# Tuning an antibody against a DUF1398 protein

The target is a DUF1398 domain-containing protein from Bacteroidota: MSTEEVIKQAYATARNYPDLAQKLVEAGIQSYTVEVSSSTILYRLANGKTLLHAREIEPRAIATVFDETDTIQAIRANQQGKTDYPQFMEGIAQAGVRFYDAILTGTNKRVIYVGIGGHYDETIPIA

The starting antibody Fv, with heavy (H:) and light (L:) chains each numbered sequentially: VH: QVQLVQSGAEVKKPGASVKVSCKGSGYNIKSYDLHWVRQAPGQRLEWIGEIVPGEGSAKYNQKFKGRVTLTVDISASTAYMELSSLRSEDTAVYYCARDAFRQGFEIWGQGTLVTVSS VL: DVVMTQSPLSLPVTPGEPASISCRSSQSLLDQFGNSLLNWYLQKPGQSPQLLIYGASYRASGVPDRFSGSGSGTDFTLKISRVEAEDVGVYYCMQHYYFPYTFGQGTKVEIK

Modelled complex:
């Protein structure tokens, strides 16, 4: 199977987030970036290799300035099951998040949410 | 042997409340979200809501907001659905189901018939 | 709410023959990772629903390989290559991409 197919299968079959992270790491993914406006994903592998997954969708409007409180609220609402994934993406867009990066390897695994004027990061939860 | 075992059938009058239990066994209840789904006679399945046991939080289908409460007792490995202000159209089989993240509802309880009649 | 529409609603079959059920979603179920959050369930007479297919095309554990799912985005198909007597019941598609999660009307498969 191609790396792209392995990644797609990981997202289709994972039973929880730690399982997803393990499947992505086993596929060679070290980190990935999600562009909040377009939902474009840049996967990063070893030795500078990358995979770009772009979609043809209407871009999501993003608030001009990053708001940490609103970012945290959007994240917590999703973790609490109050939002689906499209609602989560809209929430962080309204909070001014332009992209986020998931770091799946190394000693400091985390997600970093970035916008103009700020950022927020937190450790990837363990099951 | 993962199982979801629900409480027995109930007969209620309009205006009453019902509380259906769903006991999970063979797994850690905190590791999976639980959902409630109902099926009125001859009708399609209808999602009621979810409870996130690890967070203790719930999300409801707007159709039931204000009448349904989802809770969990982690020490008893049991989730509860309480539906108030019952109407005859609430007569249905109520199911709990375990959500396996990307795979959706993989394991279902046996169902609990709730009959609402005057 | 996302409307799920199944066709046909009733499907009489002869054992050993193929069967096909379609499901259409009023909105795309394709997520940003390239998967469609569409499941198929079978509810046998007197039983709870059981998961057959998830992610449009992945068979759940223990499901025979005569069941297959296909489609992406808005149009989905469940196929049974050779219907057996134990396959009778009502088949439902479900989307779990948007709250509230929604089901199709059901397709009743029965032996003619």
């Amino acid at each position: 199977m191609s790396t792209e197919e392995v990644i797609k299968q990981a997202y289709a079959t994972a039973r929880n987030y730690p399982d997803l992270a393990q499947k992505l790491v086993e596929a060679g993914i070290q980190s990935y970036t999600v562009e909040v406006s377009s939902s474009t994903i840049l996967y990063r592998l070893a030795n500078g290799k990358t995979l770009l997954h772009a979609r043809e969708i209407e871009p999501r409007a993003i608030a001009t300035v990053f708001d940490e409180t609103d970012t945290i609220q959007a994240i917590r609402a999703n973790q609490q099951g109050k939002t689906d994934y499209p609602q989560f993406m809209e929430g962080i867009a309204q909070a001014g998040v332009r992209f986020y990066d998931a770091i799946l390897t190394g000693t400091n695994k985390r997600v970093i949410y970035v916008g103009i004027g700020g950022h927020y990061d937190e450790t990837i939860p363990i099951a | 042997q993962v199982q979801l075992v629900q409480s027995g059938a109930e007969v209620k009058k309009p205006g009453a409340s019902v509380k259906v239990s769903c006991k999970g066994s063979g797994y850690n209840i905190k590791s999976y979200d639980l959902h409630w789904v109902r099926q009125a006679p001859g009708q399609r399945l209808e999602w009621i809501g979810e409870i996130v046991p690890g967070e203790g939080s719930a999300k409801y289908n707007q159709k039931f907001k204000g009448r349904v409460t989802l809770t969990v007792d982690i020490s008893a490995s049991t989730a509860y659905m309480e539906l108030s202000s019952l109407r005859s159209e609430d007569t249905a089989v109520y199911y709990c189901a375990r959500d396996a993240f990307r795979q959706g509802f993989e394991i279902w309880g046996q169902g609990t018939l709730v009959t609402v009649s005057s | 709410d996302v409307v799920m529409t199944q066709s046909p609603l009733s499907l009489p079959v002869t054992p050993g023959e193929p069967a096909s059920i379609s499901c259409r979603s009023s909105q795309s179920l394709l997520d940003q990772f390239g998967n469609s959050l569409l499941n198929w369930y079978l509810q046998k007479p007197g039983q709870s629903p059981q998961l057959l297919i998830y992610g449009a095309s992945y068979r759940a554990s223990g499901v025979p390989d005569r069941f297959s799912g296909s489609g992406s985005g808005t149009d989905f198909t469940l196929k049974i290559s050779r219907v057996e007597a134990e396959d009778v019941g009502v088949y439902y598609c479900m989307q779990h991409y948007y709250f509230p999660y929604t089901f199709g009307q059901g397709t009743k498969v029965e032996i003619k």

All structures and binding effects described here are predicted by computer rather than measured in a laboratory.

## CDR-H3 and the target loop around R15

The first mutant, F to L at position H:101, is expected to reduce affinity greatly. H:F101 lies against target A14, R15, N16 and L20, whereas the leucine version yields no reliable model of the complex. The broad aromatic ring probably covers this surface in a way that a smaller, branched side chain cannot.

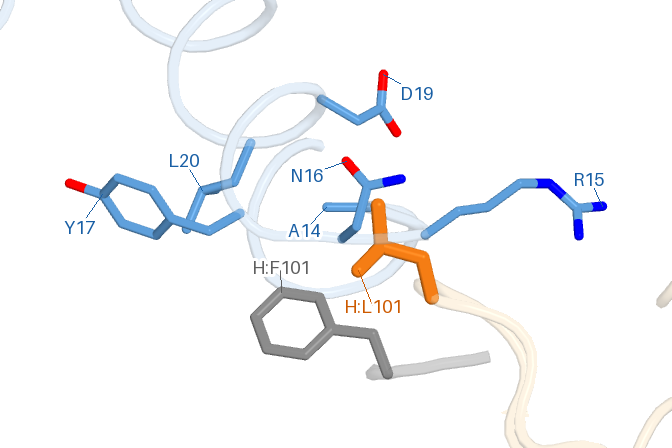
F to L at position H:101, overlaid on the earlier pose near target A14, R15, N16 and L20, with the old side chain gray, the new one orange and target residues blue. Dashes in these pictures mark polar contacts in a single prediction; some don't hold up in repeat predictions, and the text doesn't count them.

Changing Q to W at position H:103 is also expected to reduce affinity sharply. H:Q103 touches target T13 and hydrogen-bonds to its backbone. With tryptophan, the antibody's placement becomes uncertain, perhaps because a bulky, rigid ring cannot fit where the flexible amide does.

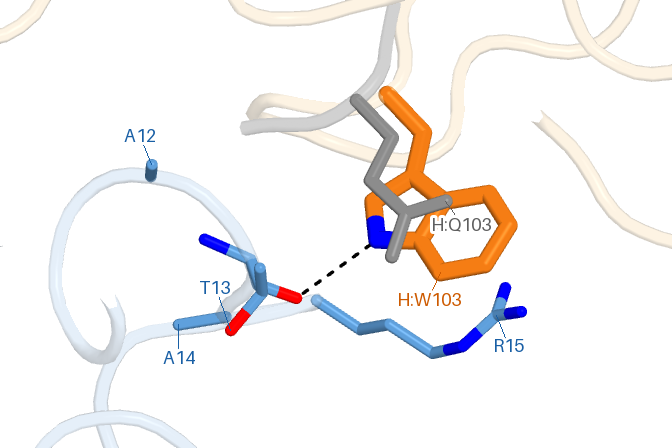
Q to W at position H:103, beside target A12, T13, A14 and R15.

## CDR-H2 and the target surface around Q80

With S to Q at position H:57, a large drop in affinity is predicted. H:S57 rests on target Q80 and hydrogen-bonds to its backbone. Glutamine is polar too, but may be too long for this spot; no dependable bound structure emerges to confirm that. The starting design remains the running best.

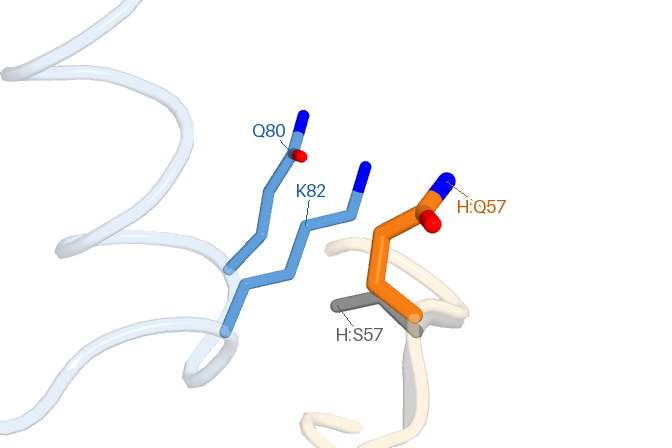
S to Q at position H:57, near target Q80 and K82.

The change of E to T at position H:50 is expected to enhance affinity. H:E50 touches target G81, while threonine makes no lasting target contact. Elsewhere, H:E55 gains contact with target Q79, and H:R98 no longer sits near the similarly charged target R15. One possible benefit is the removal of a carboxylate that sheds water on binding without gaining a salt bridge to the target. This mutant becomes the running best.

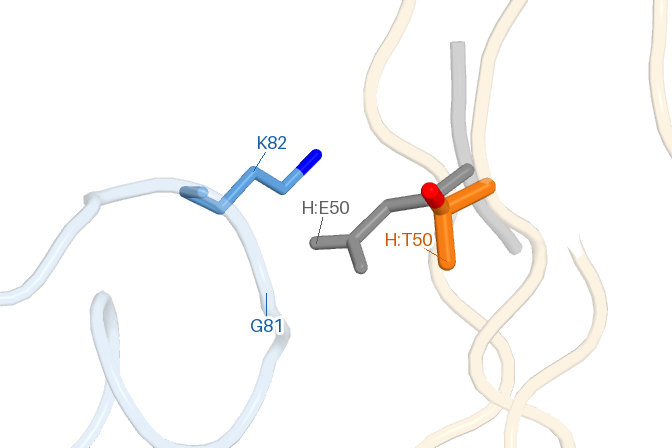
E to T at position H:50, near target G81 and K82.

Together, E to Y at position H:55 and E to D at position H:106 are expected to enhance affinity further. H:Y55 lies against target Q79 and Q80 as the glutamate does, possibly offering their amides a broader surface. In CDR-H3, the shorter H:D106 preserves the salt bridge to target R15. H:R98 returns to the vicinity of that arginine, and H:F101 loses a contact with target Y17. Neither change can be credited alone, and both are carried forward.

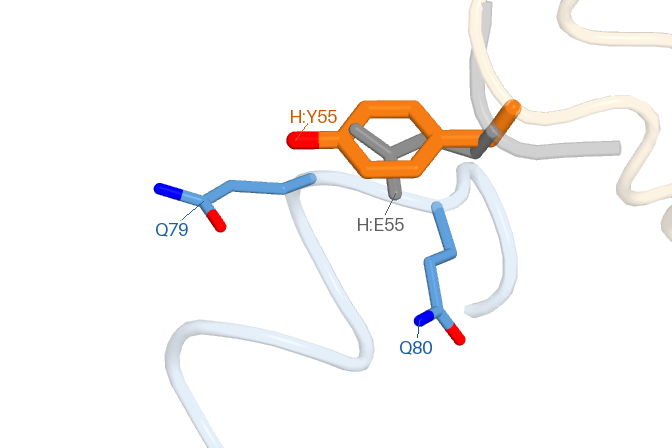
E to Y at position H:55, beside target Q79 and Q80.

## The heavy-chain loops and CDR-L3

Switching R to S at position H:102 is expected to reduce affinity substantially. This CDR-H3 arginine touches target Y11 and A14, hydrogen-bonding to the former's backbone through its side chain and to the latter's through its main chain. The serine mutant cannot be placed reliably, and its short side chain presumably lacks the necessary reach.

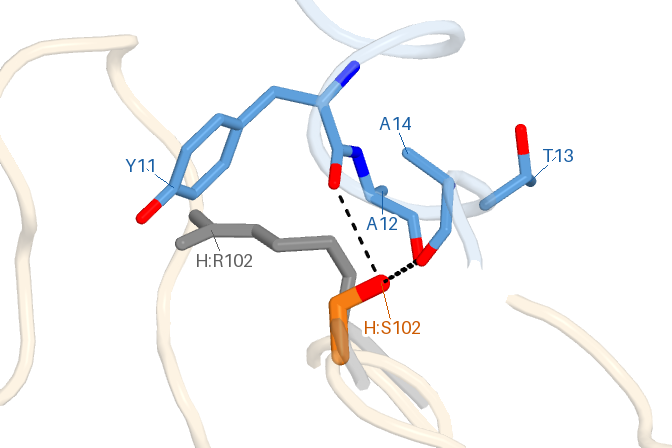
R to S at position H:102, near target Y11, A12, T13 and A14.

Predicted affinity falls steeply for F to N at position L:99. The backbone of this CDR-L3 residue still hydrogen-bonds to target D84, but the ring's packing against target T83 and D84 disappears. H:K59 also loses its hydrogen bond to the backbone of target K82. The position appears to need side-chain surface as well as its backbone bond.

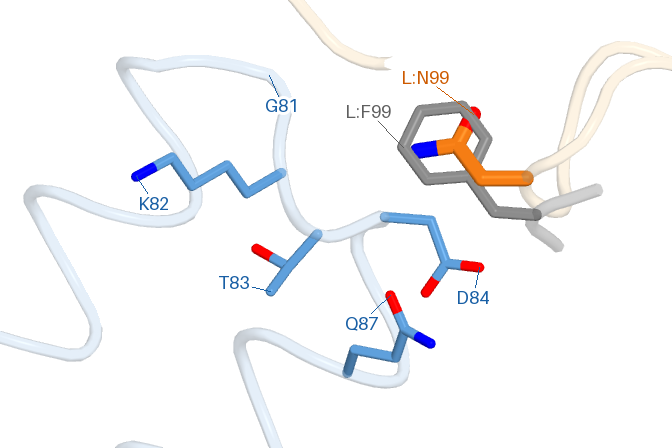
F to N at position L:99, near target K82, T83 and D84.

The mutant with S to Y at position H:57 is expected to bind far more weakly than the running best. Tyrosine gives up serine's hydrogen bond and packing with target Q80 and settles against target G81 and K82. Among other shifts, H:K59 stops packing against target K82. The ring seems too large to occupy serine's place.

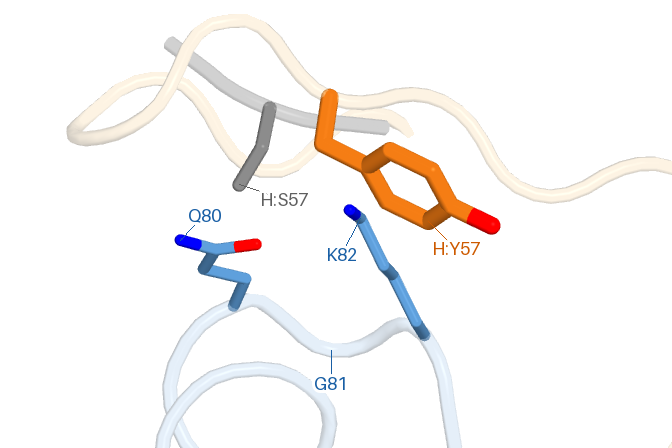
S to Y at position H:57, beside target Q80, G81 and K82.

In CDR-H3, A to E at position H:100 is expected to reduce affinity. Alanine only grazes target A14 and R15, whereas glutamate presses against that arginine and forms a salt bridge with it. However, H:R102 loses its packing and main-chain hydrogen bond with target A14. The new charge pair may be worth less than the neighboring contacts it disturbs.

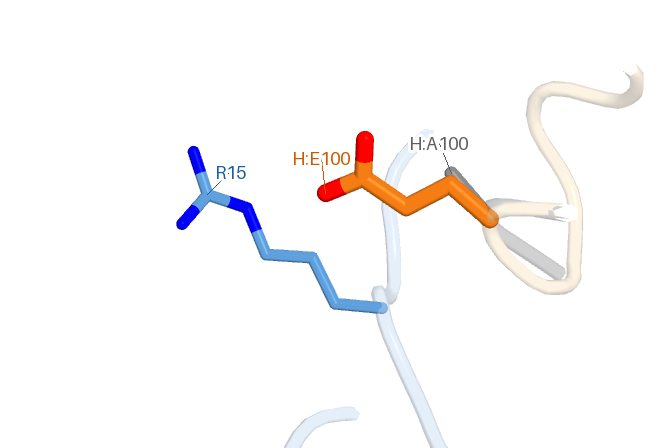
A to E at position H:100, beside target R15.

A large loss of affinity is predicted for S to M at position H:57. Methionine still touches target Q80 but lacks serine's hydrogen bond to its backbone, and a new bond from the L:G34 backbone to target K8 does not compensate. Taken with glutamine and tyrosine, this suggests that the site favors a small side chain bearing a hydroxyl.

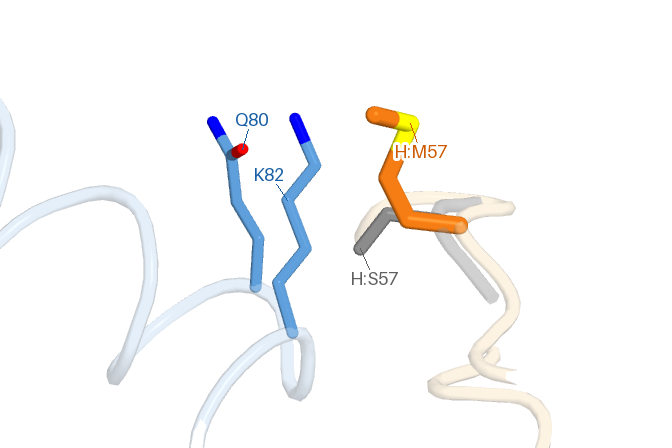
S to M at position H:57, near target Q80 and K82.

## CDR-L1 and the CDR3 loops

Changing Q to D at position L:32 is expected to enhance affinity. The CDR-L1 glutamine touches target S39 and Y85, hydrogen-bonds to the latter, and bonds through its backbone to target H53. Aspartate keeps these interactions, adding a hydrogen bond to target S39 and a salt bridge to target R55. L:Y97 also gains contact with target Y85. A site lined by hydroxyls and an arginine plausibly suits a carboxylate, and L:D32 joins the running best.

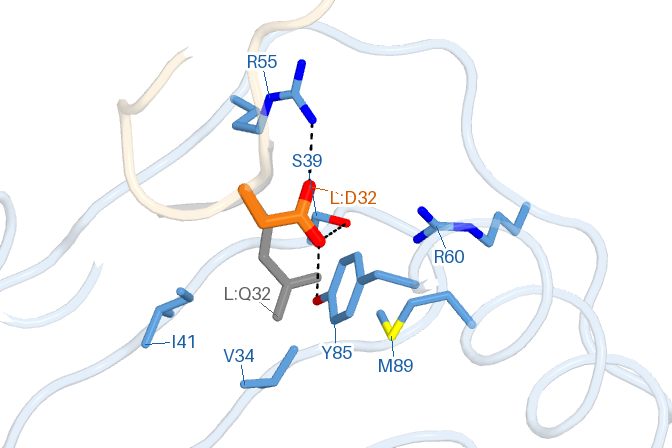
Q to D at position L:32, among target S39, I41, R55 and Y85.

The charge reversal R to E at position H:102 is expected to reduce affinity greatly. No trustworthy complex is obtained, so the fate of the contacts with target Y11 and A14 is unclear. A likely difficulty is that a carboxylate cannot donate a hydrogen bond to a backbone carbonyl as arginine does.

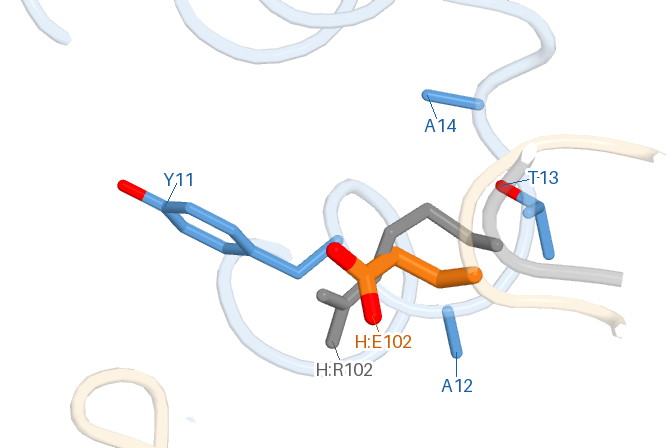
R to E at position H:102, near target Y11, A12, T13 and A14.

Combining Q to H at position H:103 with D to Q at position L:32 lowers predicted affinity sharply. Histidine retains the bond to the backbone of target T13 but merely touches target R15, to which H:Q103 hydrogen-bonds in the running best. L:Q32 loses the salt bridge to target R55 and the hydrogen bond to target S39. Undoing the earlier gain probably contributes, though histidine's share cannot be separated. Neither change is kept.

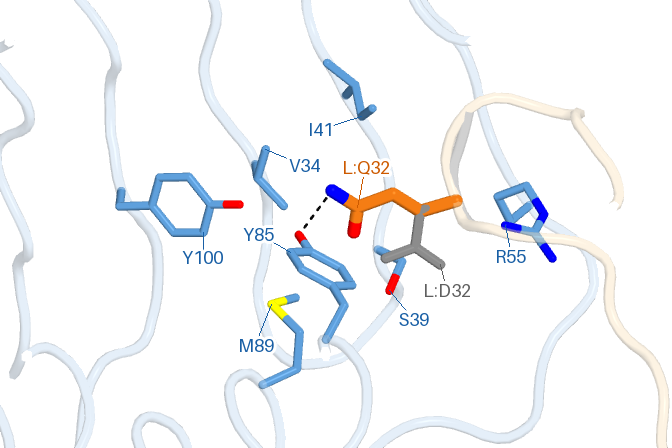
D to Q at position L:32, among target S39, I41, R55 and Y85.

The pair F to Y at position L:33 and F to Y at position L:99 is expected to leave affinity about the same. L:Y33 stays against target Y11 and I41 but loses target Y85. L:Y99 keeps phenylalanine's contacts, reaches target G81 and K82, and hydrogen-bonds to the glycine's backbone. Gains and losses may cancel, or each may be minor. The running best is unchanged.

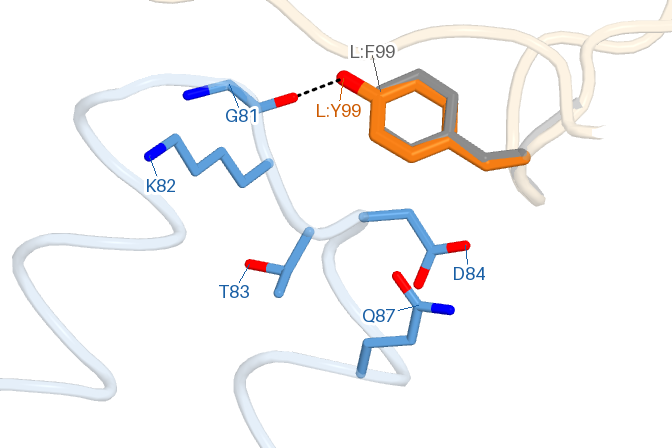
F to Y at position L:99, beside target G81, K82, T83 and D84.

Little difference in affinity is predicted when A to I at position H:100 accompanies G to R at position L:34. Both original residues only brush the target. H:I100 now rests on target R15, while L:R34 touches target K8 and H53, bonds to the backbone of target E4 and forms a salt bridge with target E5. Meanwhile, target R15 loses its hydrogen bond with H:Q103 and its salt bridge with H:D106, which may offset the additions. The pair is not carried forward.

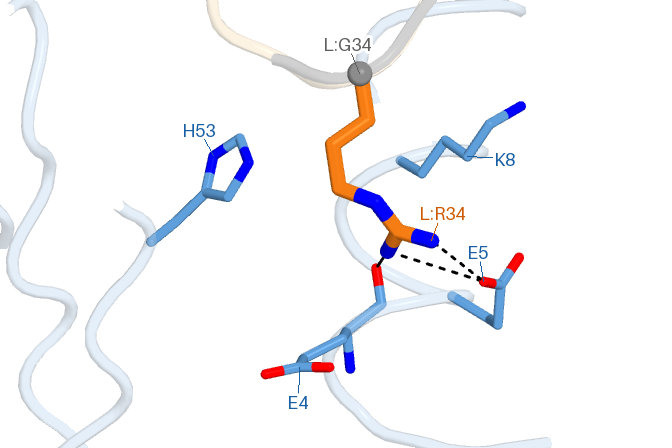
G to R at position L:34, near target E4, E5, K8 and H53.

The change of R to L at position H:102 is expected to reduce affinity severely. Like serine and glutamate, leucine gives no reliable bound arrangement. Its nonpolar side chain cannot replace arginine's hydrogen bond to the backbone of target Y11, consistent with a need for a long hydrogen-bond donor.

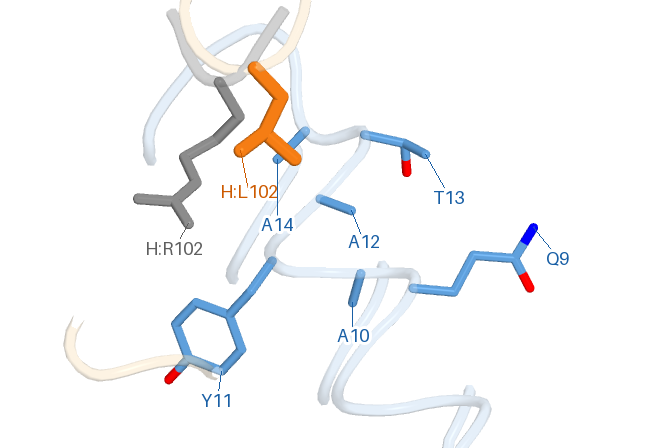
R to L at position H:102, overlaid on the earlier pose near target Y11, A12, T13 and A14.

## The whole interface

The overall best design carries H:T50, H:Y55, H:D106 and L:D32, and is predicted to bind far more strongly than the start: VH: QVQLVQSGAEVKKPGASVKVSCKGSGYNIKSYDLHWVRQAPGQRLEWIGTIVPGYGSAKYNQKFKGRVTLTVDISASTAYMELSSLRSEDTAVYYCARDAFRQGFDIWGQGTLVTVSS VL: DVVMTQSPLSLPVTPGEPASISCRSSQSLLDDFGNSLLNWYLQKPGQSPQLLIYGASYRASGVPDRFSGSGSGTDFTLKISRVEAEDVGVYYCMQHYYFPYTFGQGTKVEIK

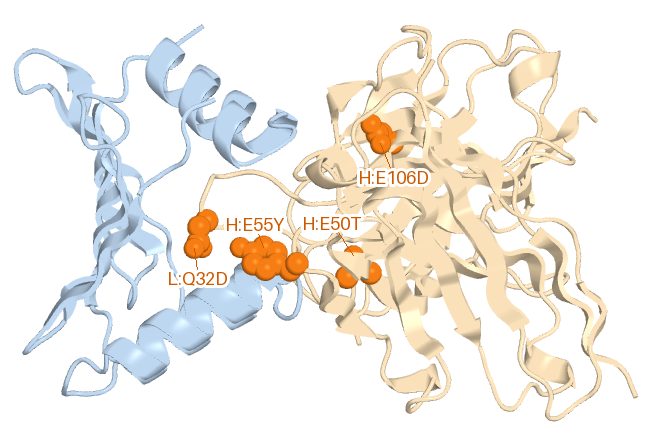
The final complex, with the target pale blue, the binder pale orange and side chains that differ from the start as orange spheres.

Against target Y11 through Y17, the predictions favor an aromatic H:F101, the long donor H:R102 and the flexible amide H:Q103. Beside target Q80 they favor the small hydroxyl of H:S57, with threonine preferred over glutamate at H:50. H:Y55, which hydrogen-bonds to target Q79 in the final model, and H:D106, which pairs with target R15, are supported only in combination. On the light chain, the preferences are a short acid at L:32, facing target S39, R55 and Y85, and an aromatic ring at L:99 over target T83 and D84.

The predictions argue against enlarging H:S57, replacing H:R102, removing the rings at H:101 or L:99, and placing tryptophan at H:103 or glutamate at H:100. They favor preserving the hydrogen bonds to the target's backbone and weighing any new contact against those lost around it.